# Designing a nanobody against a Nocardia excisionase family DNA-binding protein

Target sequence: MNDKQLYEVLLRLDAAPTISVDDFALLVGIGRSTAYAAIAAGEVPSVRVGRRVRVPSAWVQSQLHRDGRQSDSQSVDRS

Starting nanobody, numbered sequentially along the chain: QVQLVESGGGLVQPGRSLRLSCAASGYISNIFLMAWYRQAPGKQRELVASIFSGGVADYADSVKGRFTISRDNGKNTVYLQMNSLKPEDTAVYYCNVNRGDYWGQGTQVTVSS

Predicted complex (target, then binder):
Amino acid sequence: MNDKQLYEVLLRLDAAPTISVDDFALLVGIGRSTAYAAIAAGEVPSVRVGRRVRVPSAWVQSQLHRDGRQSDSQSVDRS
Amino acid sequence: QVQLVESGGGLVQPGRSLRLSCAASGYISNIFLMAWYRQAPGKQRELVASIFSGGVADYADSVKGRFTISRDNGKNTVYLQMNSLKPEDTAVYYCNVNRGDYWGQGTQVTVSS
């Protein structure tokens, strides 16, 4: 378990409109080949950026925070 | 909020099988990922298997070939078929949805002669 790596992926998720497939795989706890298989099967959305396949950050954020608590801000600041 | 109810655990001898079930209920608009974790005494909770809504699955190396994850999307239920059980599989098993922070009470699996 790479807490430092996970923290860095979460920072990239917040900072960029897409993340790498490797970053997505780390976030959900699956292997790289499984992440690509899920994209190929249409389970996970993707976009092409040049020759690279990436996962939209907004989609990831909507899936990961919908059923759980993420410390995204103080509750009193929510609009 | 999401409620998770695990069942199917028990005490079994090595080499035997168990089938775990977990029903997810409550506010659930889309469950793209269901998973099983386990936690043995004194150890960190570890991922055992994951499955996407369309059936793409992943497994921890320690259980590949012995465990099979499956799901019934109509019932928001995930299953874990555990074959060839070993003492090191002894743990409380928890299900999880969408990598969320909601956890049920879990179901105890004890593999002992």

All structures and binding outcomes described here were computed rather than measured.

## The CDR2 loop and its neighbors

According to the prediction, Ser53→Arg made the binder better at holding the target. In CDR2, Ser53 had formed a hydrogen bond with the target's Glu43, whereas arginine only grazed that residue. The contacts did not explain the gain, although a positive charge near the glutamate may have helped. This candidate became the parent sequence, the baseline for further changes.

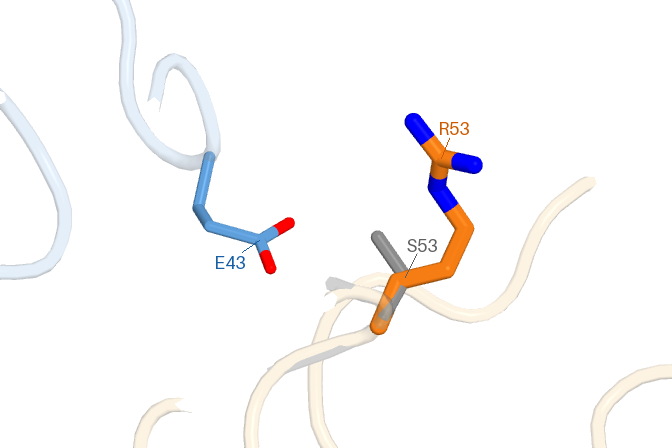
Ser53→Arg beside the target's Glu43, with the old side chain in gray, the new one in orange and target residues in blue. Only one of the repeated predictions is pictured each time, with dashes for its possible hydrogen bonds; the text goes by what most predictions agree on, which may be fewer bonds.

With Ser29→Trp + Asp58→Ser, expected affinity was lower, and the pair was dropped. Position 29 in CDR1 made no lasting contact with either side chain. Ser58 still lay against the target's Ile30 and Thr34, but lacked aspartate's hydrogen bonds to Thr34 and the Gly31 backbone. That loss was a plausible cause, though neither change was isolated.

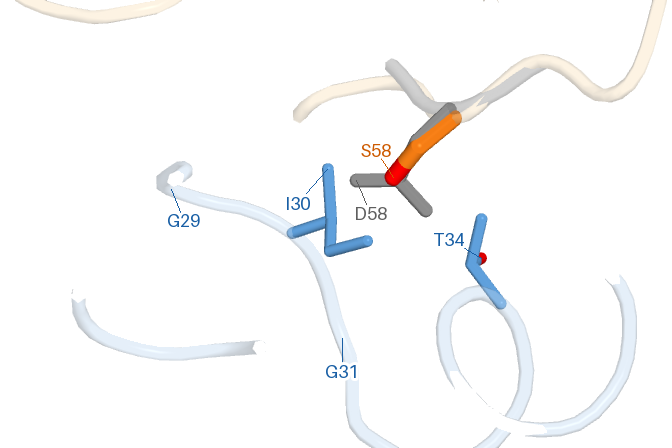
Asp58→Ser with the target's Gly29, Ile30, Gly31 and Thr34.

Introducing Gly54→Arg + Asn98→Trp lowered predicted binding, so the parent sequence stood. Arg54 kept its backbone hydrogen bond to the target's Glu43, leaned against that residue and bonded to the Ala41 backbone. In CDR3, Asn98 had only brushed the target's Gln63 and Leu64, while tryptophan pressed against both, plus Leu27 and Val28. However, the binder shifted, its Arg99 left Leu27 and Val28, and its Phe32 left Leu64. The new contacts may have come at the expense of better ones.

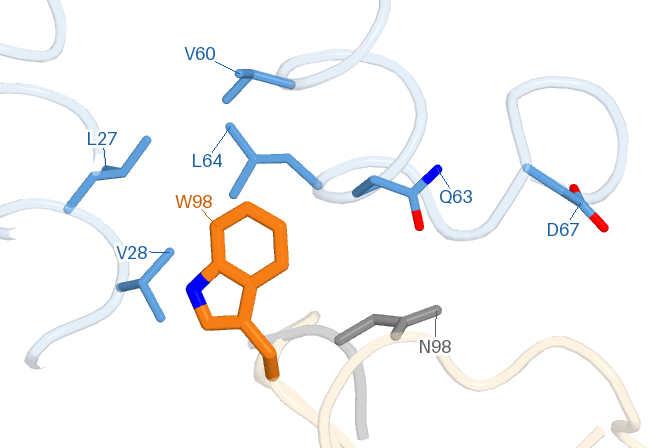
Asn98→Trp among the target's Leu27, Val28, Gln63 and Leu64.

The binder with Asp58→Glu was expected to bind less avidly than the parent sequence and was set aside. Glutamate preserved the charge and most contacts but lost the hydrogen bond to the target's Thr34, and framework Leu47 parted from the target's Gly29. One extra methylene apparently made the side chain too long for this site.

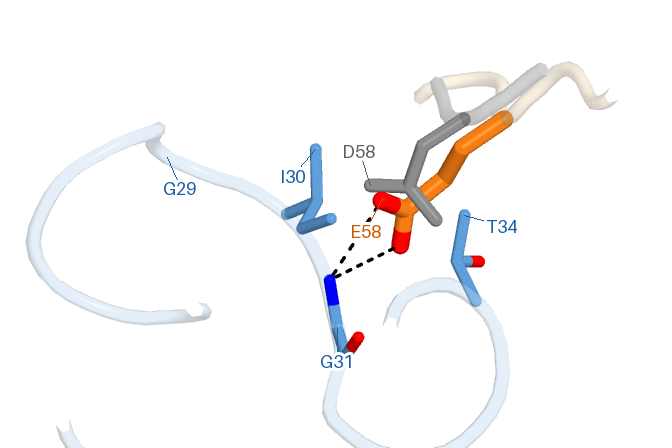
Asp58→Glu near the target's Ile30, Gly31 and Thr34.

Asp58→Glu + Asn98→Leu impaired modelled binding and was not kept. Glu58 again missed the target's Thr34 hydrogen bond, while Leu98 settled against the target's Val28 and Leu64. The binder moved, with Phe32 replacing Phe52 on the target's Phe24 and giving up Leu64, and Leu47 losing the target's Gly29. Leucine's nonpolar contacts did not rescue the glutamate.

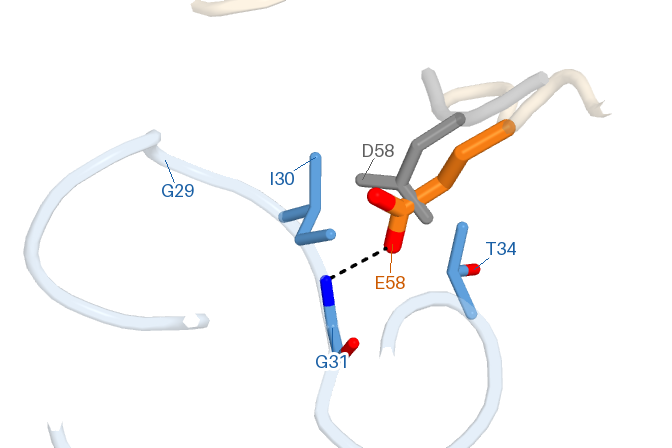
Asp58→Glu with the target's Gly29, Ile30, Gly31 and Thr34.

## CDR1 and CDR3 at the target's helices

Phe32→Leu + Asn98→Pro yielded a binder predicted to grip far less firmly than the parent sequence, and it was discarded. Phe32 had rested on the target's Trp59, Gln63 and Leu64, but this candidate could not be placed reliably, so its contacts were unknown. Leucine offers less surface and proline restricts the backbone, and this pair alone could not show which mattered.

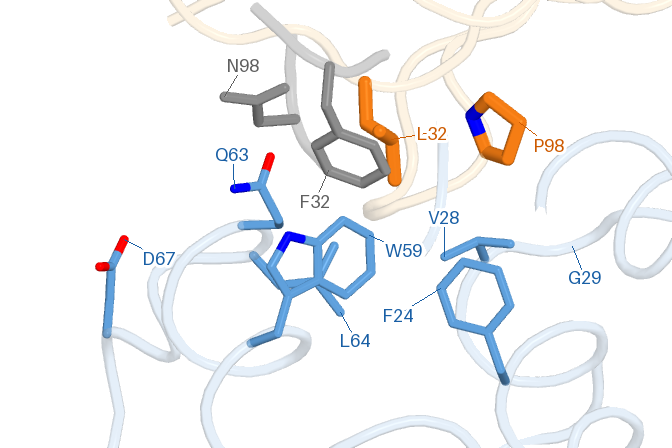
Phe32→Leu + Asn98→Pro near the target's Phe24, Val28, Trp59, Gln63 and Leu64.

By the prediction, Phe32→Lys + Arg99→Met made the binder much worse at holding the target, and the parent sequence remained. Again no trustworthy arrangement emerged. Lysine put a charge where phenylalanine had met a largely nonpolar surface, and methionine could not reproduce arginine's side-chain hydrogen bonding near the target's Leu27 backbone. Either might have contributed.

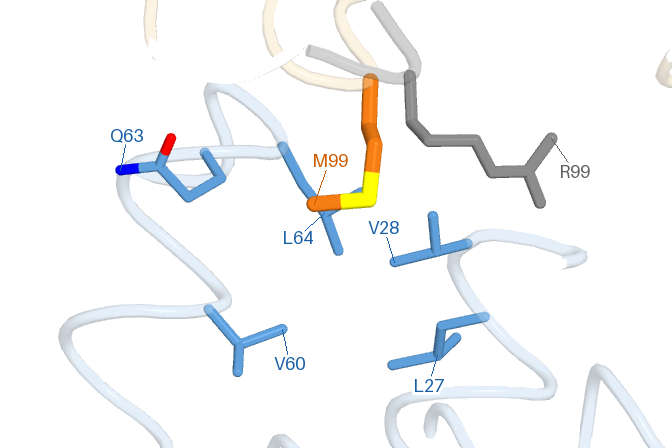
Arg99→Met near the target's Leu27, Val28, Gln63 and Leu64.

Once Arg99→Trp was in the sequence, computed affinity fell, and the change was abandoned. Tryptophan kept contact with the target's Val28 and reached Leu64, but lost the hydrogen bond to the Leu27 backbone. The binder shifted and its Phe32 came off Leu64, suggesting that the rigid ring crowded this region.

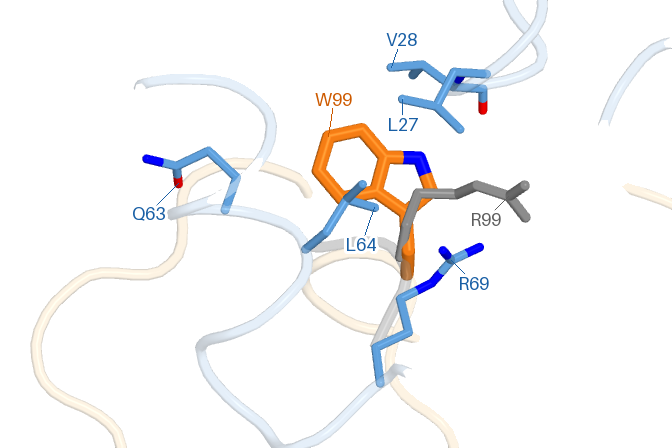
Arg99→Trp beside the target's Leu27, Val28 and Leu64.

Introducing Asn30→Ser left predicted binding about the same, and it was not adopted. Asn30 in CDR1 had no persistent partner, and serine just skimmed the target's Gln63, as befitted a peripheral position. The binder's Asp58 also lost its bond to the target's Gly31 backbone without evident cost.

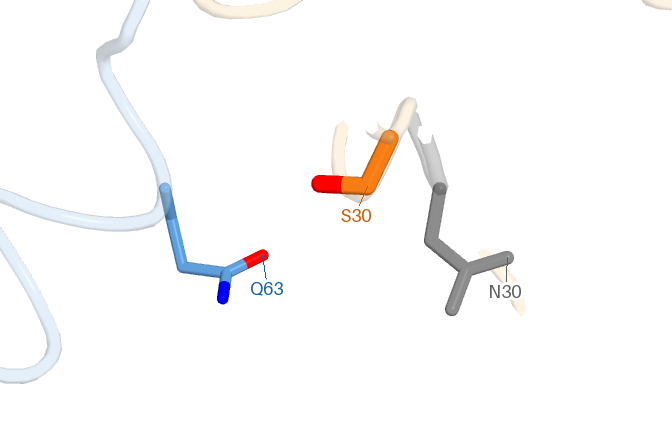
Asn30→Ser near the target's Gln63, with the old binder laid onto the new pose.

## Around the target's Glu43 loop and across the interface

The binder with Val56→Thr + Asp58→Glu was expected to bind far less avidly than the parent sequence, which was retained. Position 56 exchanged contact with the target's Ala38 for Ala37 and formed backbone and side-chain hydrogen bonds to Glu43. Glu58 kept all of aspartate's contacts this time, and the binder's Phe32 gained the target's Val28. The contacts therefore did not explain the large drop, though every candidate carrying Glu58 had fared worse.

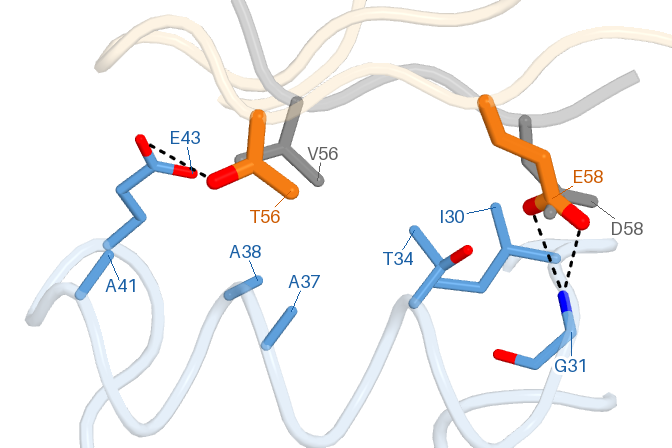
Val56→Thr + Asp58→Glu with the target's Ile30, Gly31, Thr34, Ala37, Ala38 and Glu43.

Phe32→Leu + Gly54→Lys improved modelled binding, and both changes entered the parent sequence. Leu32 held the target's Trp59 and Gln63 but released Leu64, which the binder's Asn98 now contacted. Lys54 retained the backbone hydrogen bond to the target's Glu43 and laid its positively charged side chain against that acidic residue, while Val56 regained contact with the target's Ala37.

Neither change could take sole credit. Still, the tolerance of Leu32 and a basic residue at 54 cast suspicion on Pro98 and Trp98 in the earlier pairs.

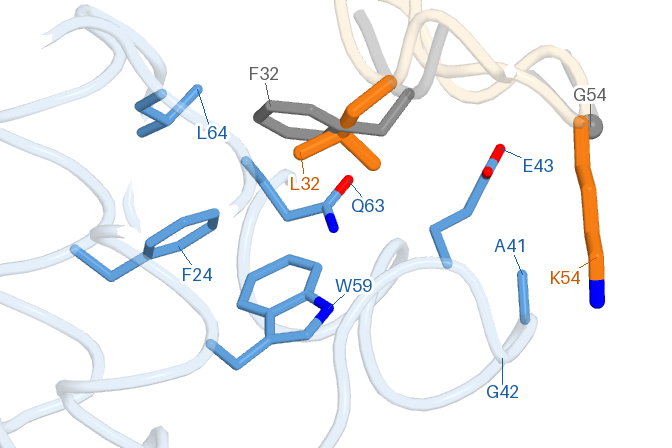
Phe32→Leu + Gly54→Lys with the target's Gly42, Glu43, Trp59, Gln63 and Leu64.

Val56→Thr yielded a binder predicted to grip about as firmly as the parent sequence, so valine stayed. Threonine, similar in shape, preserved the contacts with the target's Ala37, Ala38 and Glu43 and added a hydrogen bond to Glu43. The cost of taking its hydroxyl out of water may have offset that bond.

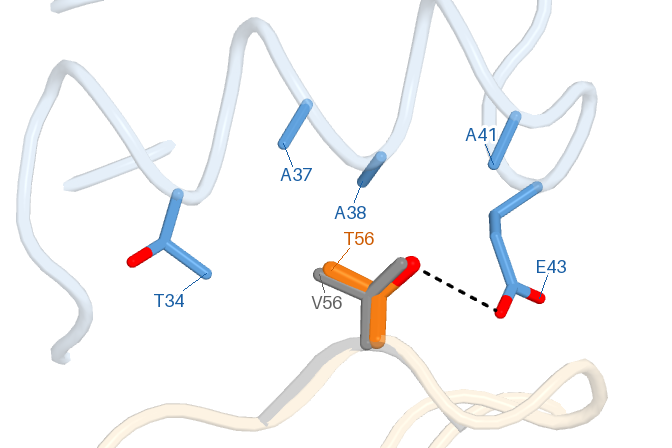
Val56→Thr beside the target's Ala37, Ala38 and Glu43.

According to the prediction, Val56→Thr + Arg99→Gly made the binder better at holding the target, and the pair was carried forward. Thr56 bonded to the target's Glu43 and moved from Ala37 and Ala38 to Ala41. Gly99 gave up arginine's hydrogen bonds to the target's Leu27 and Val28 backbones, keeping only a light touch there. As the binder repositioned, Leu32 reached the target's Phe24 and Arg53 bonded to its Gln63. Meanwhile Leu47 lost the target's Gly29, and Asp58 lost its Ile30 and Gly31.

Because Thr56 alone had been neutral, the gain pointed to Gly99, by itself or together with threonine. Removing the long side chain probably allowed a better overall fit.

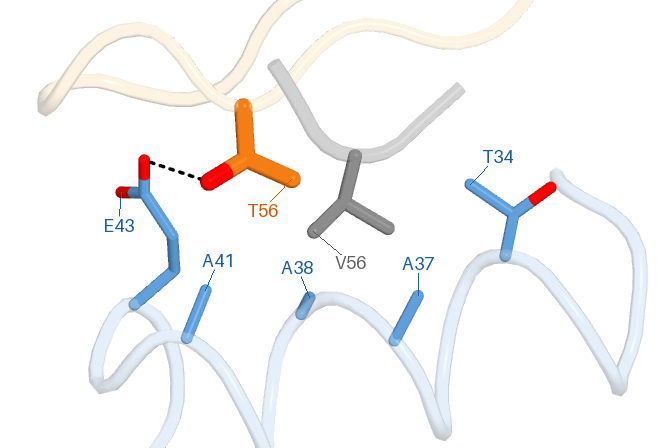
Val56→Thr with the target's Ala37, Ala38, Ala41 and Glu43.

With Tyr27→Phe + Arg53→Tyr in place, expected affinity was lower, and the parent sequence was kept. In CDR1, Tyr27 had grazed the target's Arg66, whereas phenylalanine rested on Asp67. Tyr53 preserved the backbone hydrogen bond to the target's Glu43 but lost arginine's charge and its bond to Gln63. That seemed the likelier cause, given arginine's earlier benefit.

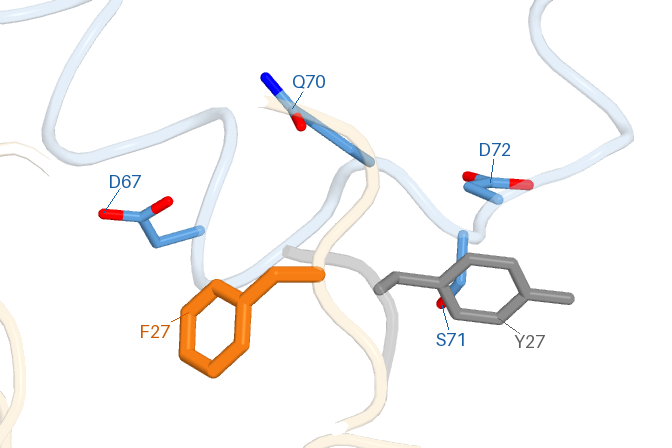
Tyr27→Phe near the target's Asp67, Gln70, Ser71 and Asp72.

## The nonpolar patch around the target's Phe24 and Val28

Introducing Leu33→Tyr + Gly99→Lys sharply lowered predicted binding, and the candidate was rejected. Leu33 had sat against the target's Val28, with Gly99 close by, but the new complex was too uncertain to interpret. Both replacements were larger and may have overfilled the space around that valine.

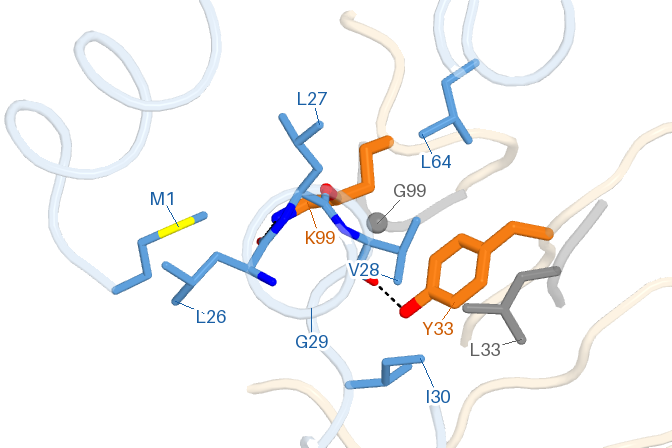
Leu33→Tyr + Gly99→Lys near the target's Leu27, Val28, Gly29 and Leu64.

The binder with Phe52→Val + Gly99→Phe was expected to bind much less avidly than the parent sequence and was not taken forward. No dependable binding geometry was found. Phe52 had spanned the target's Phe24, Ile30, Ala38, Glu43 and Val44, a surface valine was probably too small to cover. Phe99 also restored bulk where glycine had helped, so the blame could not be divided.

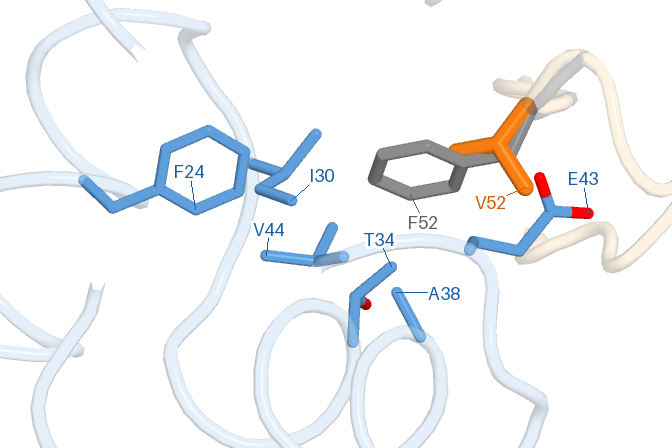
Phe52→Val among the target's Phe24, Ile30, Ala38, Glu43 and Val44, with the variant laid onto the earlier design's pose.

## What the target wants from a binder

The best design carried Phe32→Leu + Ser53→Arg + Gly54→Lys + Val56→Thr + Arg99→Gly. It was predicted to bind far better than the starting nanobody, through a confidently modelled interface.

Final sequence: QVQLVESGGGLVQPGRSLRLSCAASGYISNILLMAWYRQAPGKQRELVASIFRKGTADYADSVKGRFTISRDNGKNTVYLQMNSLKPEDTAVYYCNVNGGDYWGQGTQVTVSS

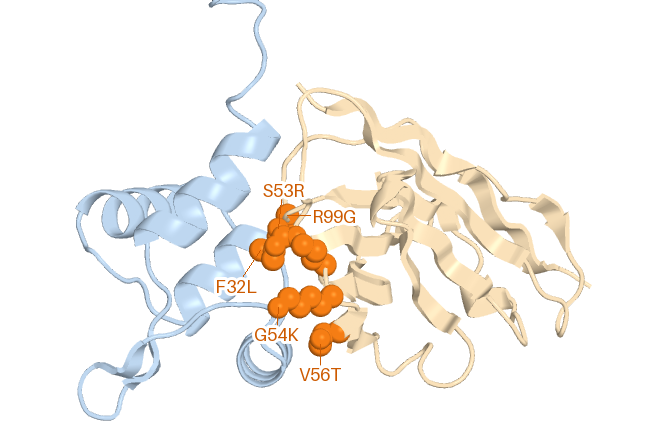
The whole final complex, with the target in pale blue, the binder in pale orange and side chains that differ from the start as orange spheres.

The predictions favored a nonpolar core, with the binder's Phe52 over the target's Phe24, Ile30, Ala38 and Val44, Leu33 on its Val28, and Leu32 against its Phe24, Trp59 and Gln63. Phe52 and Leu33 were never changed alone, so their importance was inferred partly from their contacts.

Beside that core, they favored backbone hydrogen bonds from binder positions 53 through 56 to the target's Glu43, supported by long, basic side chains. Arg53 also reached the target's Gln63, and Lys54 its Gly42 backbone. Position 56 accepted valine or threonine, while 58 did best with the short aspartate, bonded to the target's Thr34.

In CDR3, the predictions favored leaving room, with Asn98 against the target's Leu64 and glycine at 99. The changes to avoid were glutamate at 58, renewed bulk at 99 and, less certainly because they came in pairs, replacements for Asn98, a charge at 32, a larger residue at 33 or a smaller one at 52.